User: What is the target, and how does the starting design sit on it?

Expert: The target is a DUF4440 domain-containing protein from Actinomycetes, possibly a single domain of it, and the binder is a 67-residue minibinder.

Target: MAATPSLDTGDTAALRAVPQHIVEAWAEHDADRFAEVFTENATLILPGDVFLTSREEIRAFMREAYSGAFKGTRVTGEPVSVRLLGPGVAALVTRGGVLAPGDTEPAPARAIRATWVLVKEGADWRIASYQNTPIAAA

Starting design: SDDDSEDDSEFRAYMREAVADMTFSQLMKLYAYAKKRVADNGDDEIAKKEIKVLEEIMKEKAKYMFF

Co-folded model of the target and the binder:
Amino acid sequence: MAATPSLDTGDTAALRAVPQHIVEAWAEHDADRFAEVFTENATLILPGDVFLTSREEIRAFMREAYSGAFKGTRVTGEPVSVRLLGPGVAALVTRGGVLAPGDTEPAPARAIRATWVLVKEGADWRIASYQNTPIAAA
Amino acid sequence: SDDDSEDDSEFRAYMREAVADMTFSQLMKLYAYAKKRVADNGDDEIAKKEIKVLEEIMKEKAKYMFF
Repeated sequence: MAATPSLDTGDTAALRAVPQHIVEAWAEHDADRFAEVFTENATLILPGDVFLTSREEIRAFMREAYSGAFKGTRVTGEPVSVRLLGPGVAALVTRGGVLAPGDTEPAPARAIRATWVLVKEGADWRIASYQNTPIAAA
Repeated sequence: SDDDSEDDSEFRAYMREAVADMTFSQLMKLYAYAKKRVADNGDDEIAKKEIKVLEEIMKEKAKYMFF
């Protein structure tokens, strides 16, 4: 006999809010706020062989990127699905990407799909692993 | 900068050829190194030009990286 775990209203809201925390940190180019959404030993994988393996690596990378490569950009990530993987562990899928000035959605050529592995640490859900891939053909 | 002289155009072309097959991760390392060179010597005009061109290149690539 097995019961399928279900999300309660509080967990669902908290899980779906994690992408918004990233979007808000990004809008302010706040590398510290960005990094705090991740667990201490989180992994972050982005196109172009970006592979970061700790909150502190993520913080340093984003601080550098916000001063240059990511400067002036905004991002979005809309939750598509969320699923419990076990106690205090969830998988969240988003569709998002980099926004052109004035847009509320990424251009089709820039759209990405991402998987977020989220873990509950105390009252907070944090990112343990993030990876994305382009939707459009290369 | 607002200085798009022929010298800057030649430097930009040189840099783009030199880094043409580098990944974003490799470009970020070069960028960090160039910024350190300027921090160590504020008169390093070559490093300042490298920073500018690397930012252009990385911004082009960053369009396809996120969330």

All structures and binding effects here are computed, not measured. The binder's second and third helices lie against the target around Gly48 and from Phe61 to Phe70. Its tail reaches past target Arg110, ending with binder Phe67 in a hydrophobic pocket. Each round edits the parent, meaning the leading design at that point.

User: Round 1 makes F24A and K63D. Binder Phe24 touches target Gly48, Phe61 and Ala69, and binder Lys63 lies by target Arg110. What happens?

Expert: Predicted affinity falls sharply. The binder cannot be placed reliably, so there are no new contacts to interpret. Losing the aromatic ring may outweigh any relief of charge repulsion, but the edits are not separated.

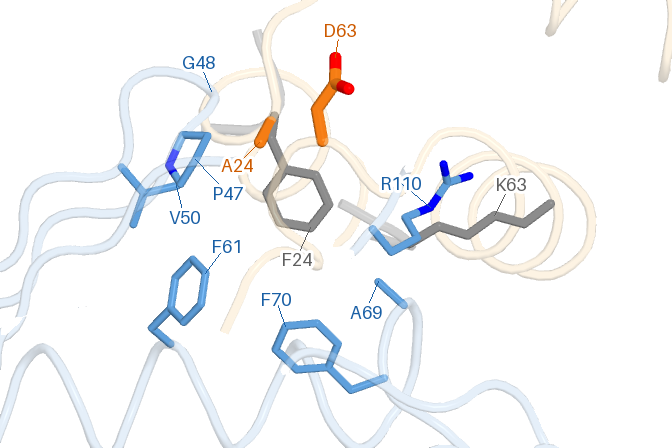
F24A and K63D near target Gly48, Phe61, Ala69 and Arg110, with old side chains gray, new ones orange and target residues blue. Dashes in these pictures mark polar contacts in a single prediction; some don't hold up in repeat predictions, and the text doesn't count them.

User: Round 2 tries M28A and F67L. Met28 rests on target Phe61, Glu64 and Ala65, and Phe67 on target Ile22, Trp26, Phe34, Trp116 and Tyr130.

Expert: The pair is expected to hurt. Ala28 makes no lasting contact, probably being too short, while Leu67 shifts toward target Val75 and Thr76. The starting design remains the parent.

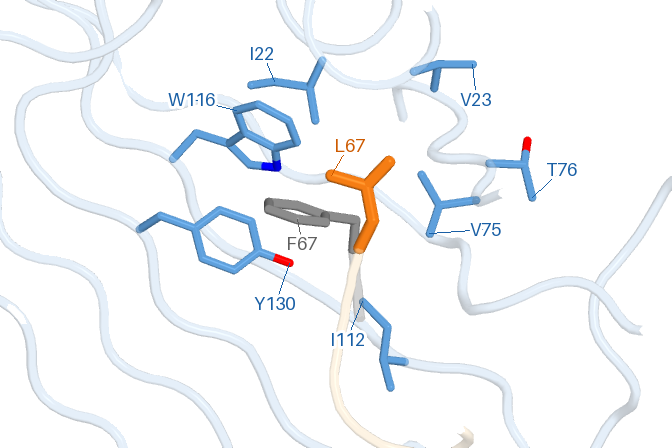
F67L among target Ile22, Val75, Trp116 and Tyr130.

User: What about M65H and F66G in round 3? Met65 touches target Leu46 and Pro47, and Phe66 touches target Trp26, Phe70 and Val75.

Expert: Predicted affinity rises, and both edits enter the parent. His65 keeps those neighbours, adds target Phe70 and hydrogen-bonds to the target's Pro47 backbone. Gly66 bonds through its backbone to target Tyr130 and Asn132, while binder Tyr64 gains bonds to target Ala109 and Asn132. Glycine's flexibility may let the tail settle, though neither edit can claim the gain alone.

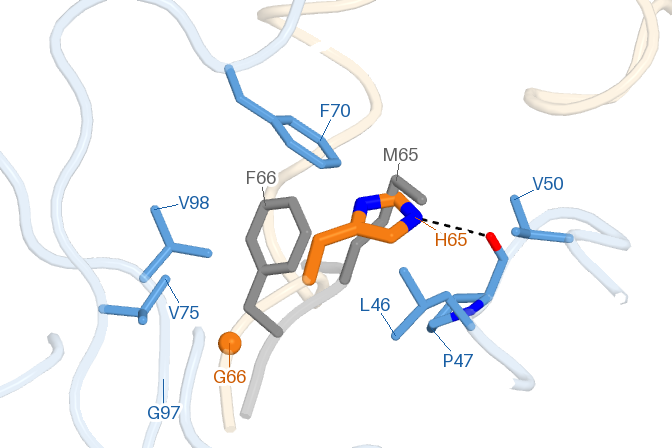
M65H and F66G beside target Leu46, Pro47, Phe70 and Val75.

User: Round 4 brings M58L and K63L, at residues touching target Ala69 and Arg110 respectively.

Expert: Predicted affinity holds about level, so the parent stays. Leu58 still meets target Ala69, and Leu63 adds target Ala100, but binder Tyr64 loses its bond to target Ala109. Gains and losses may cancel.

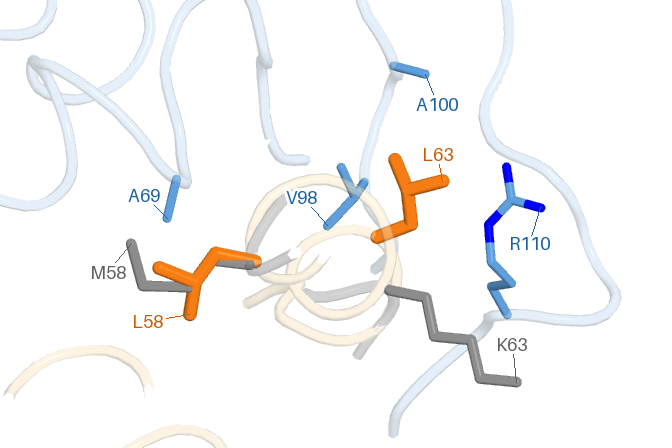
M58L and K63L near target Ala69, Ala100 and Arg110.

User: Round 5 is M28I and K59M. Met28 lies on the target helix at Phe61, Glu64 and Ala65, and Lys59 on target Ala69.

Expert: The calculation strongly disfavors this. Ile28 keeps the same partners, and Met59 only grazes target Ala69 and Lys71. The contacts hardly explain so large a drop, although isoleucine's early branch may suit the binder helix poorly.

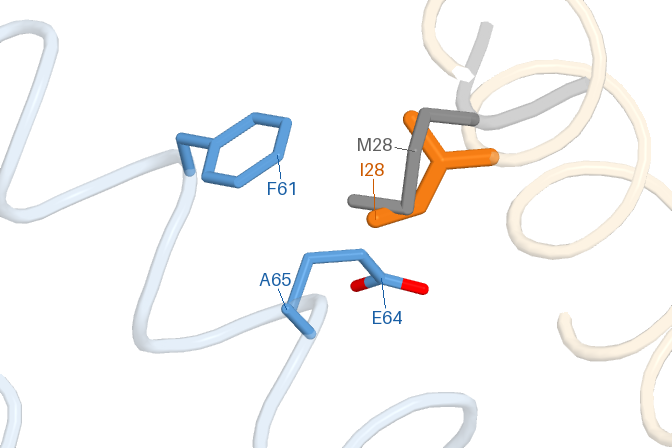
M28I against target Phe61, Glu64 and Ala65.

User: In round 6, F24M joins F67L. Phe24 now spans target Gly48, Val50, Phe61, Ala69 and Phe70, and Phe67 occupies the pocket, its backbone bonded to target Thr76 and Thr94.

Expert: Predicted affinity decreases steeply. Met24 retains only target Gly48 and Val50, and Leu67 gives up target Trp26 and those backbone bonds. Methionine probably cannot cover the patch as a broad ring does.

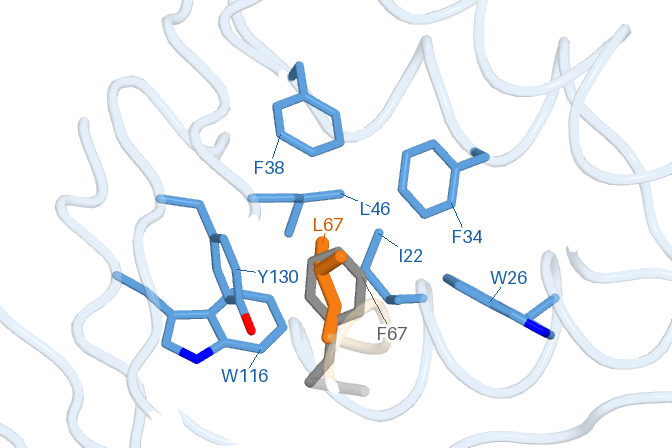
F67L beside target Ile22, Trp26, Phe34 and Tyr130.

User: How do M28V and M58I fare in round 7? The methionines touch the target's Phe61 helix and Ala69, respectively.

Expert: They are expected to hurt badly. Val28 just brushes target Phe61 and Ala69, Ile58 keeps Ala69, and binder Phe24 loses both. Two beta-branched residues may disturb how the helices sit.

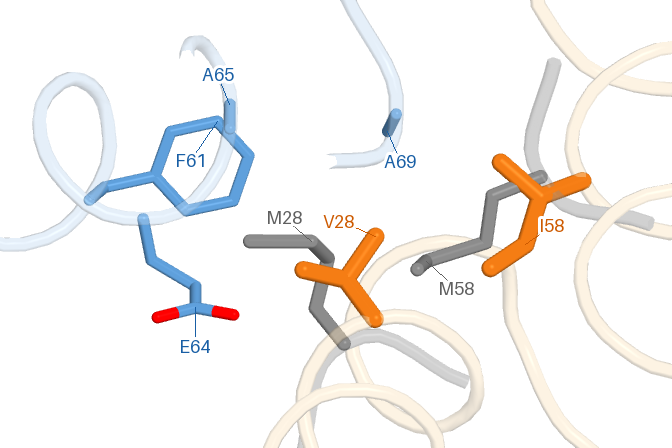
M28V and M58I facing target Phe61, Glu64, Ala65 and Ala69.

User: Round 8 combines G66N and F67L. Gly66 bonds to target Tyr130 and Asn132, and Phe67 sits in the pocket.

Expert: Predicted affinity falls. Asn66 keeps those bonds and adds contact with target Val75, Gly97, Val98 and Ile112, while Leu67 trades target Trp26 and Leu44 for Phe38. A polar amide may be uncomfortable in such nonpolar surroundings.

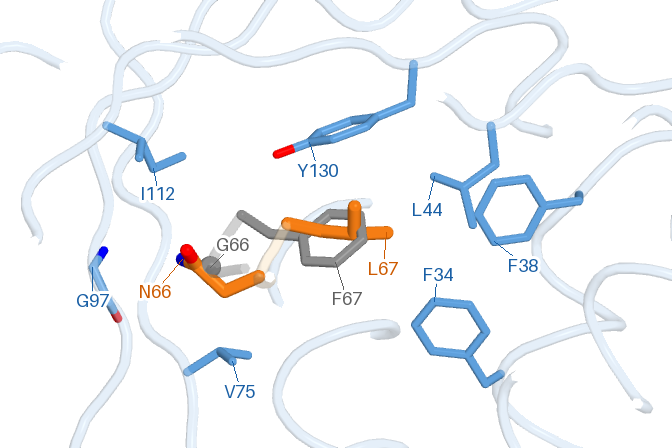
G66N and F67L near target Phe38, Val75, Ile112 and Tyr130.

User: Round 9 has K35F and F67I. Lys35 hydrogen-bonds to target Ser67, and Phe67 has its pocket contacts and backbone bonds.

Expert: This pair is disfavored by the calculation. Phe35 finds no stable partner, and Ile67 stays in the pocket without the backbone bonds. Phenylalanine cannot replace lysine as a hydrogen-bond donor, which may contribute.

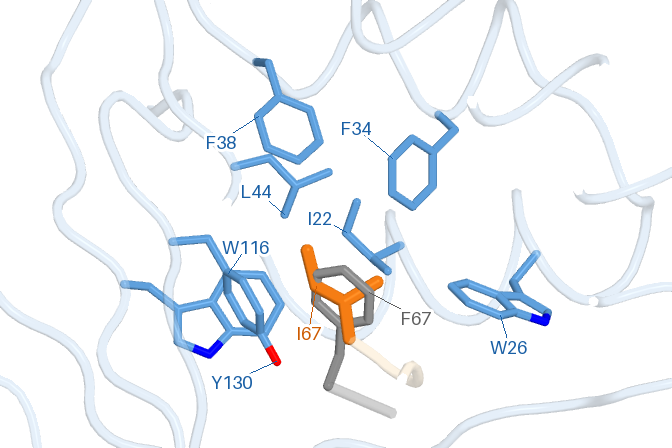
F67I among target Ile22, Trp26, Phe34 and Trp116.

User: And K63H with F67W in round 10? Lys63 leans on target Arg110, and Phe67 on the pocket lining.

Expert: Predicted affinity is essentially unchanged, and the parent stands. His63 hydrogen-bonds to target Arg110. Trp67 keeps the old contacts and adds target Phe38 and Val75, so the pocket seems to accept a larger ring without evident reward.

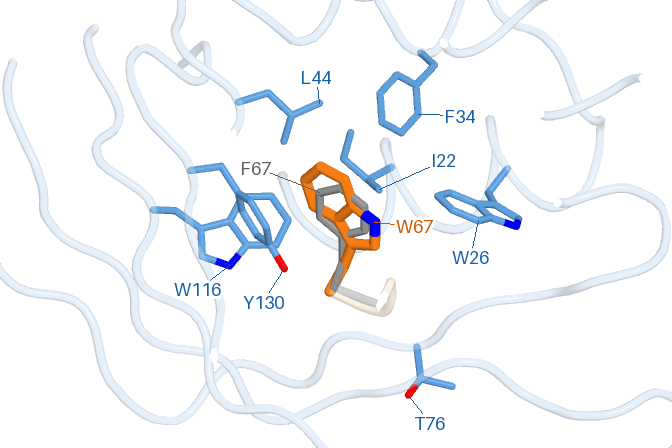
F67W surrounded by target Trp26, Phe34, Leu44 and Tyr130.

User: Round 11 pairs K59Q with F67L. Lys59 touches target Ala69, and Phe67 the pocket residues, including target Trp26.

Expert: Predicted affinity increases, making this the new parent. Gln59 keeps target Ala69 and hydrogen-bonds to the target's Gly68 backbone. Leu67 contacts target Ile22, Phe34, Leu44, Trp116 and Tyr130. The new bond is a plausible contributor, and leucine's presence here suggests its partner edits mattered in the earlier losses.

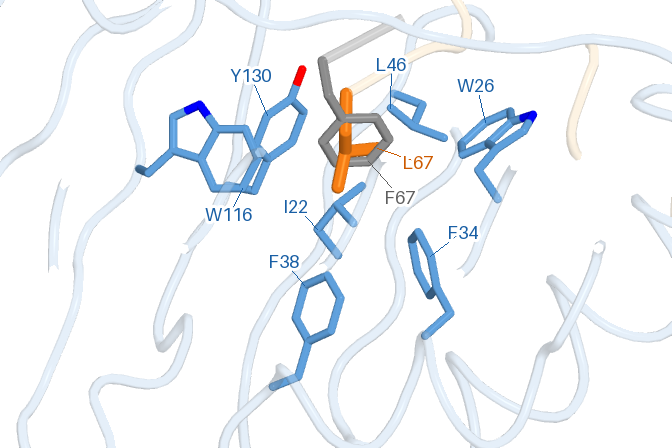
F67L near target Ile22, Phe34, Trp116 and Tyr130.

User: Round 12 makes K63L and L67F, changing the lysine by target Arg110 and the leucine in the pocket.

Expert: These edits are expected to hurt. Phe67 recovers target Trp26 and its backbone bonds, and Leu63 reaches target Ala100. However, binder Tyr64 loses target Ala109, Ile112 and Asn132, suggesting a less well seated tail.

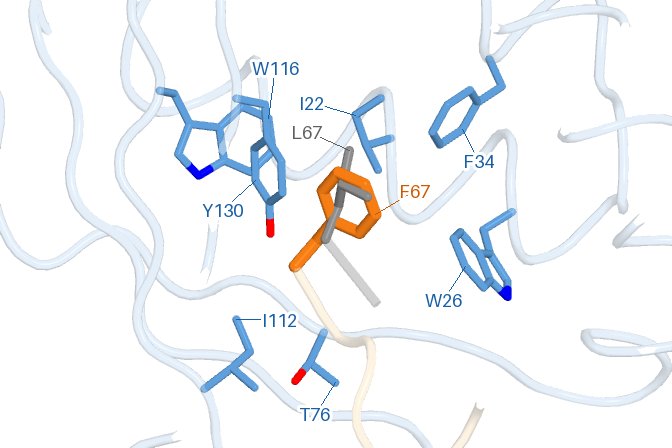
L67F beside target Trp26, Phe34, Thr76 and Trp116.

User: Round 13 tries K49L and K63L. Binder Lys49 has no consistent target partner, while Lys63 touches target Arg110.

Expert: Predicted affinity decreases. Leu49 also stays off the target. Leu63 again meets target Ala100, and binder Tyr64 loses target Ala109 and Ile112. That disturbance may be responsible, though an effect of Leu49 on the binder's fold remains possible.

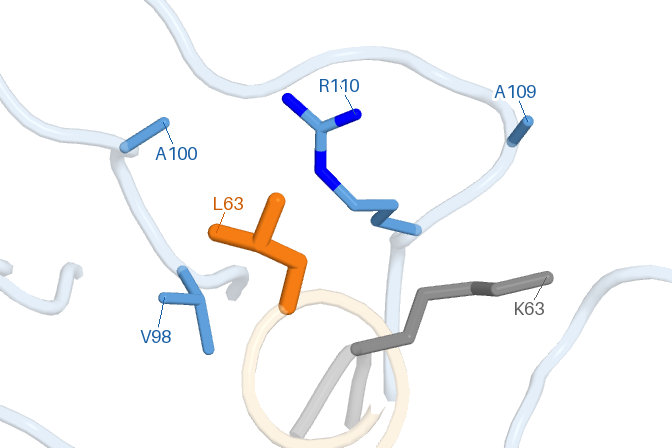
K63L near target Ala100, Ala109 and Arg110.

User: What do E55K and K63L do in round 14? Glu55 rests against target Gly68, and Lys63 against target Arg110.

Expert: Predicted affinity falls a long way. Lys55 keeps target Gly68 but brings positive charge near target Lys71. Leu63 contacts target Ala100 and Arg110, and binder Tyr64 again loses its bonds. Charge repulsion probably compounds the tail's problem.

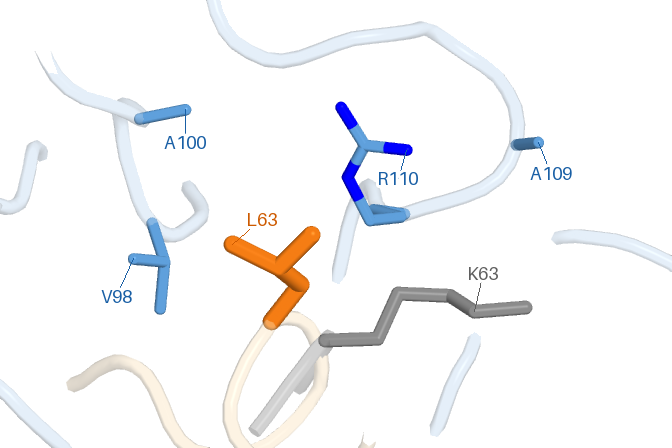
K63L with target Val98, Ala100 and Arg110.

User: Round 15 is Y31W and L67F. Tyr31 hydrogen-bonds to target Ser67 and touches Gly68, and Leu67 sits among the pocket's hydrophobic residues.

Expert: The calculation disfavors them. Trp31 lies against target Glu64 and Gly68 without bonding to Ser67, and binder Lys35 loses its bond there too. Phe67 regains target Trp26, which apparently does not compensate.

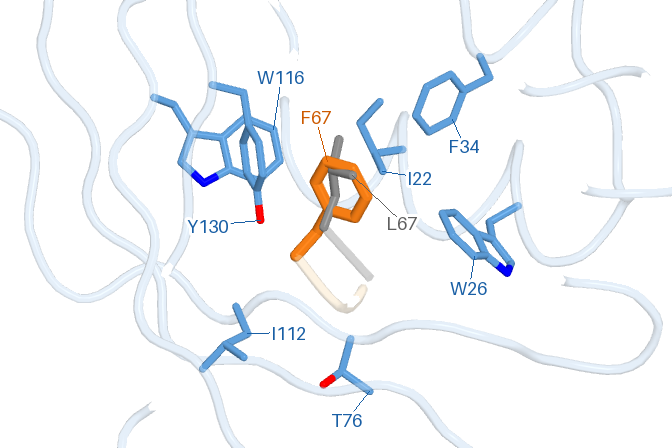
L67F among target Ile22, Trp26, Phe34 and Tyr130.

User: Round 16 makes Y64D and L67F. Tyr64 touches target Arg110, Ile112 and Pro134 and bonds to Ala109 and Asn132, while Leu67's partners include target Trp116.

Expert: Predicted affinity falls. Asp64 has only a salt bridge to target Arg110, Phe67 shifts away from target Trp116, and binder His65 and Gly66 lose contacts. The salt bridge seems a poor substitute for tyrosine's broad hold.

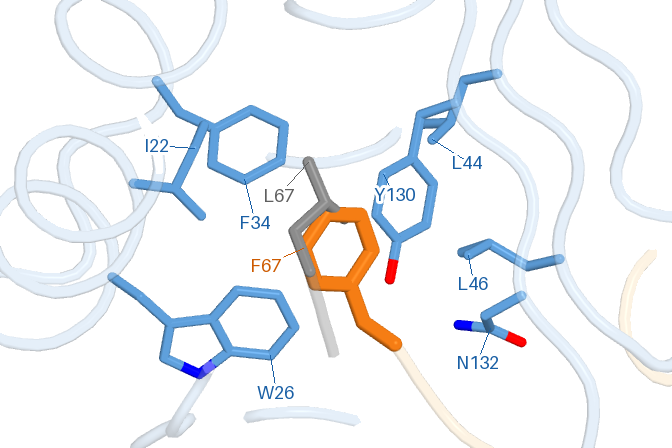
L67F near target Trp26, Leu46 and Tyr130, with the old binder overlaid on the new pose.

User: Round 17 brings Q59I and K63E. Gln59 bonds to target Gly68 and touches Ala69, and Lys63 lies along target Arg110.

Expert: This is expected to hurt greatly. Ile59 keeps target Ala69 but cannot make the hydrogen bond. Glu63 only skims target Val98 and Arg110, so the opposite charge yields no salt bridge. Either change could contribute.

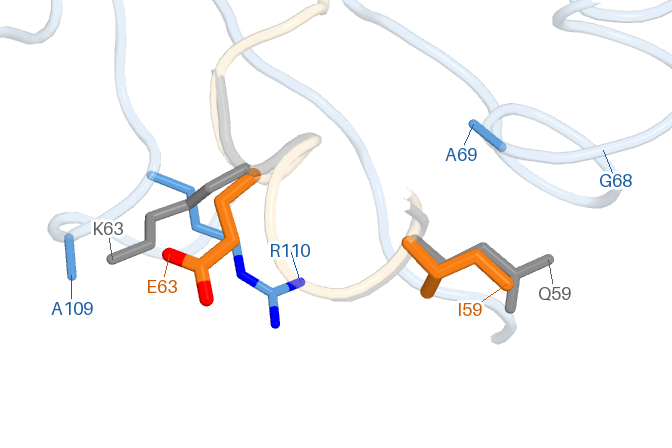
Q59I and K63E near target Gly68, Ala69 and Arg110.

User: Round 18 has S25F and H65E. Ser25 bonds to the target backbone at Gly48 and Asp49, and His65 at Pro47.

Expert: Predicted affinity decreases sharply. Phe25 spreads onto target Phe51, Leu52 and Phe61 but loses the Asp49 bond. Glu65 loses the Pro47 bond and puts charge beside target Leu46 and Phe70. The added hydrophobic contact apparently cannot repay those costs.

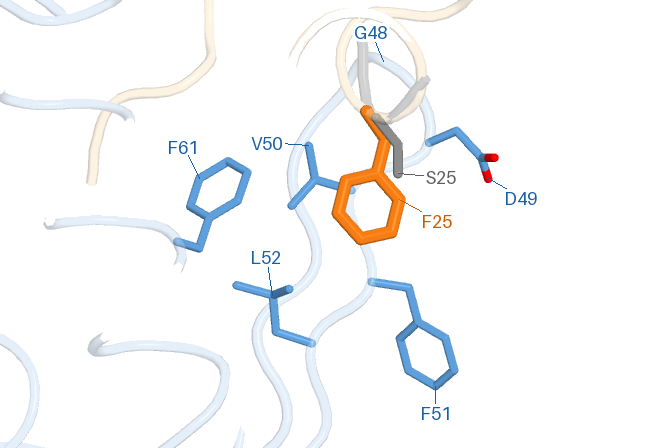
S25F beside target Asp49, Val50, Phe51 and Leu52.

User: Which design comes out ahead overall?

Expert: The round 11 design, carrying K59Q, M65H, F66G and F67L. Its predicted affinity is far above that of the start, and its interface is modelled confidently.

Final design: SDDDSEDDSEFRAYMREAVADMTFSQLMKLYAYAKKRVADNGDDEIAKKEIKVLEEIMQEKAKYHGL

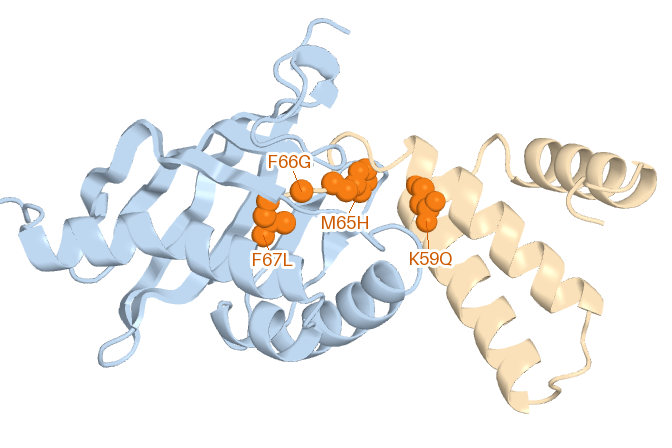
The whole final complex, with the target pale blue, the binder pale orange and side chains that differ from the start as orange spheres.

User: So what does this target want from a binder?

Expert: Every round changed two residues, so the preferences at single positions are inferences. On the binder's helices, the predictions favor an aromatic Phe24 and a small, hydrogen-bonding Ser25 against the target's Gly48 loop, with a long, unbranched Met28 on the neighbouring target helix. They also favor the donors Tyr31, Lys35 and Gln59 facing target Ser67 and Gly68.

In the binder's tail, they favor Tyr64 for packing and hydrogen bonding, His65 for its bond to target Pro47, and a flexible Gly66. Position 67 suits a hydrophobic side chain. Leucine is in the leading design, though it is never compared alone with phenylalanine or tryptophan.

The predictions argue against shrinking binder positions 24 or 28, beta-branching at 28, positive charge at 55, and acidic residues at 63 to 65. Leucine at 63 repeatedly accompanies a loosened Tyr64. Above all, they disfavor giving up well placed hydrogen bonds for extra hydrophobic bulk.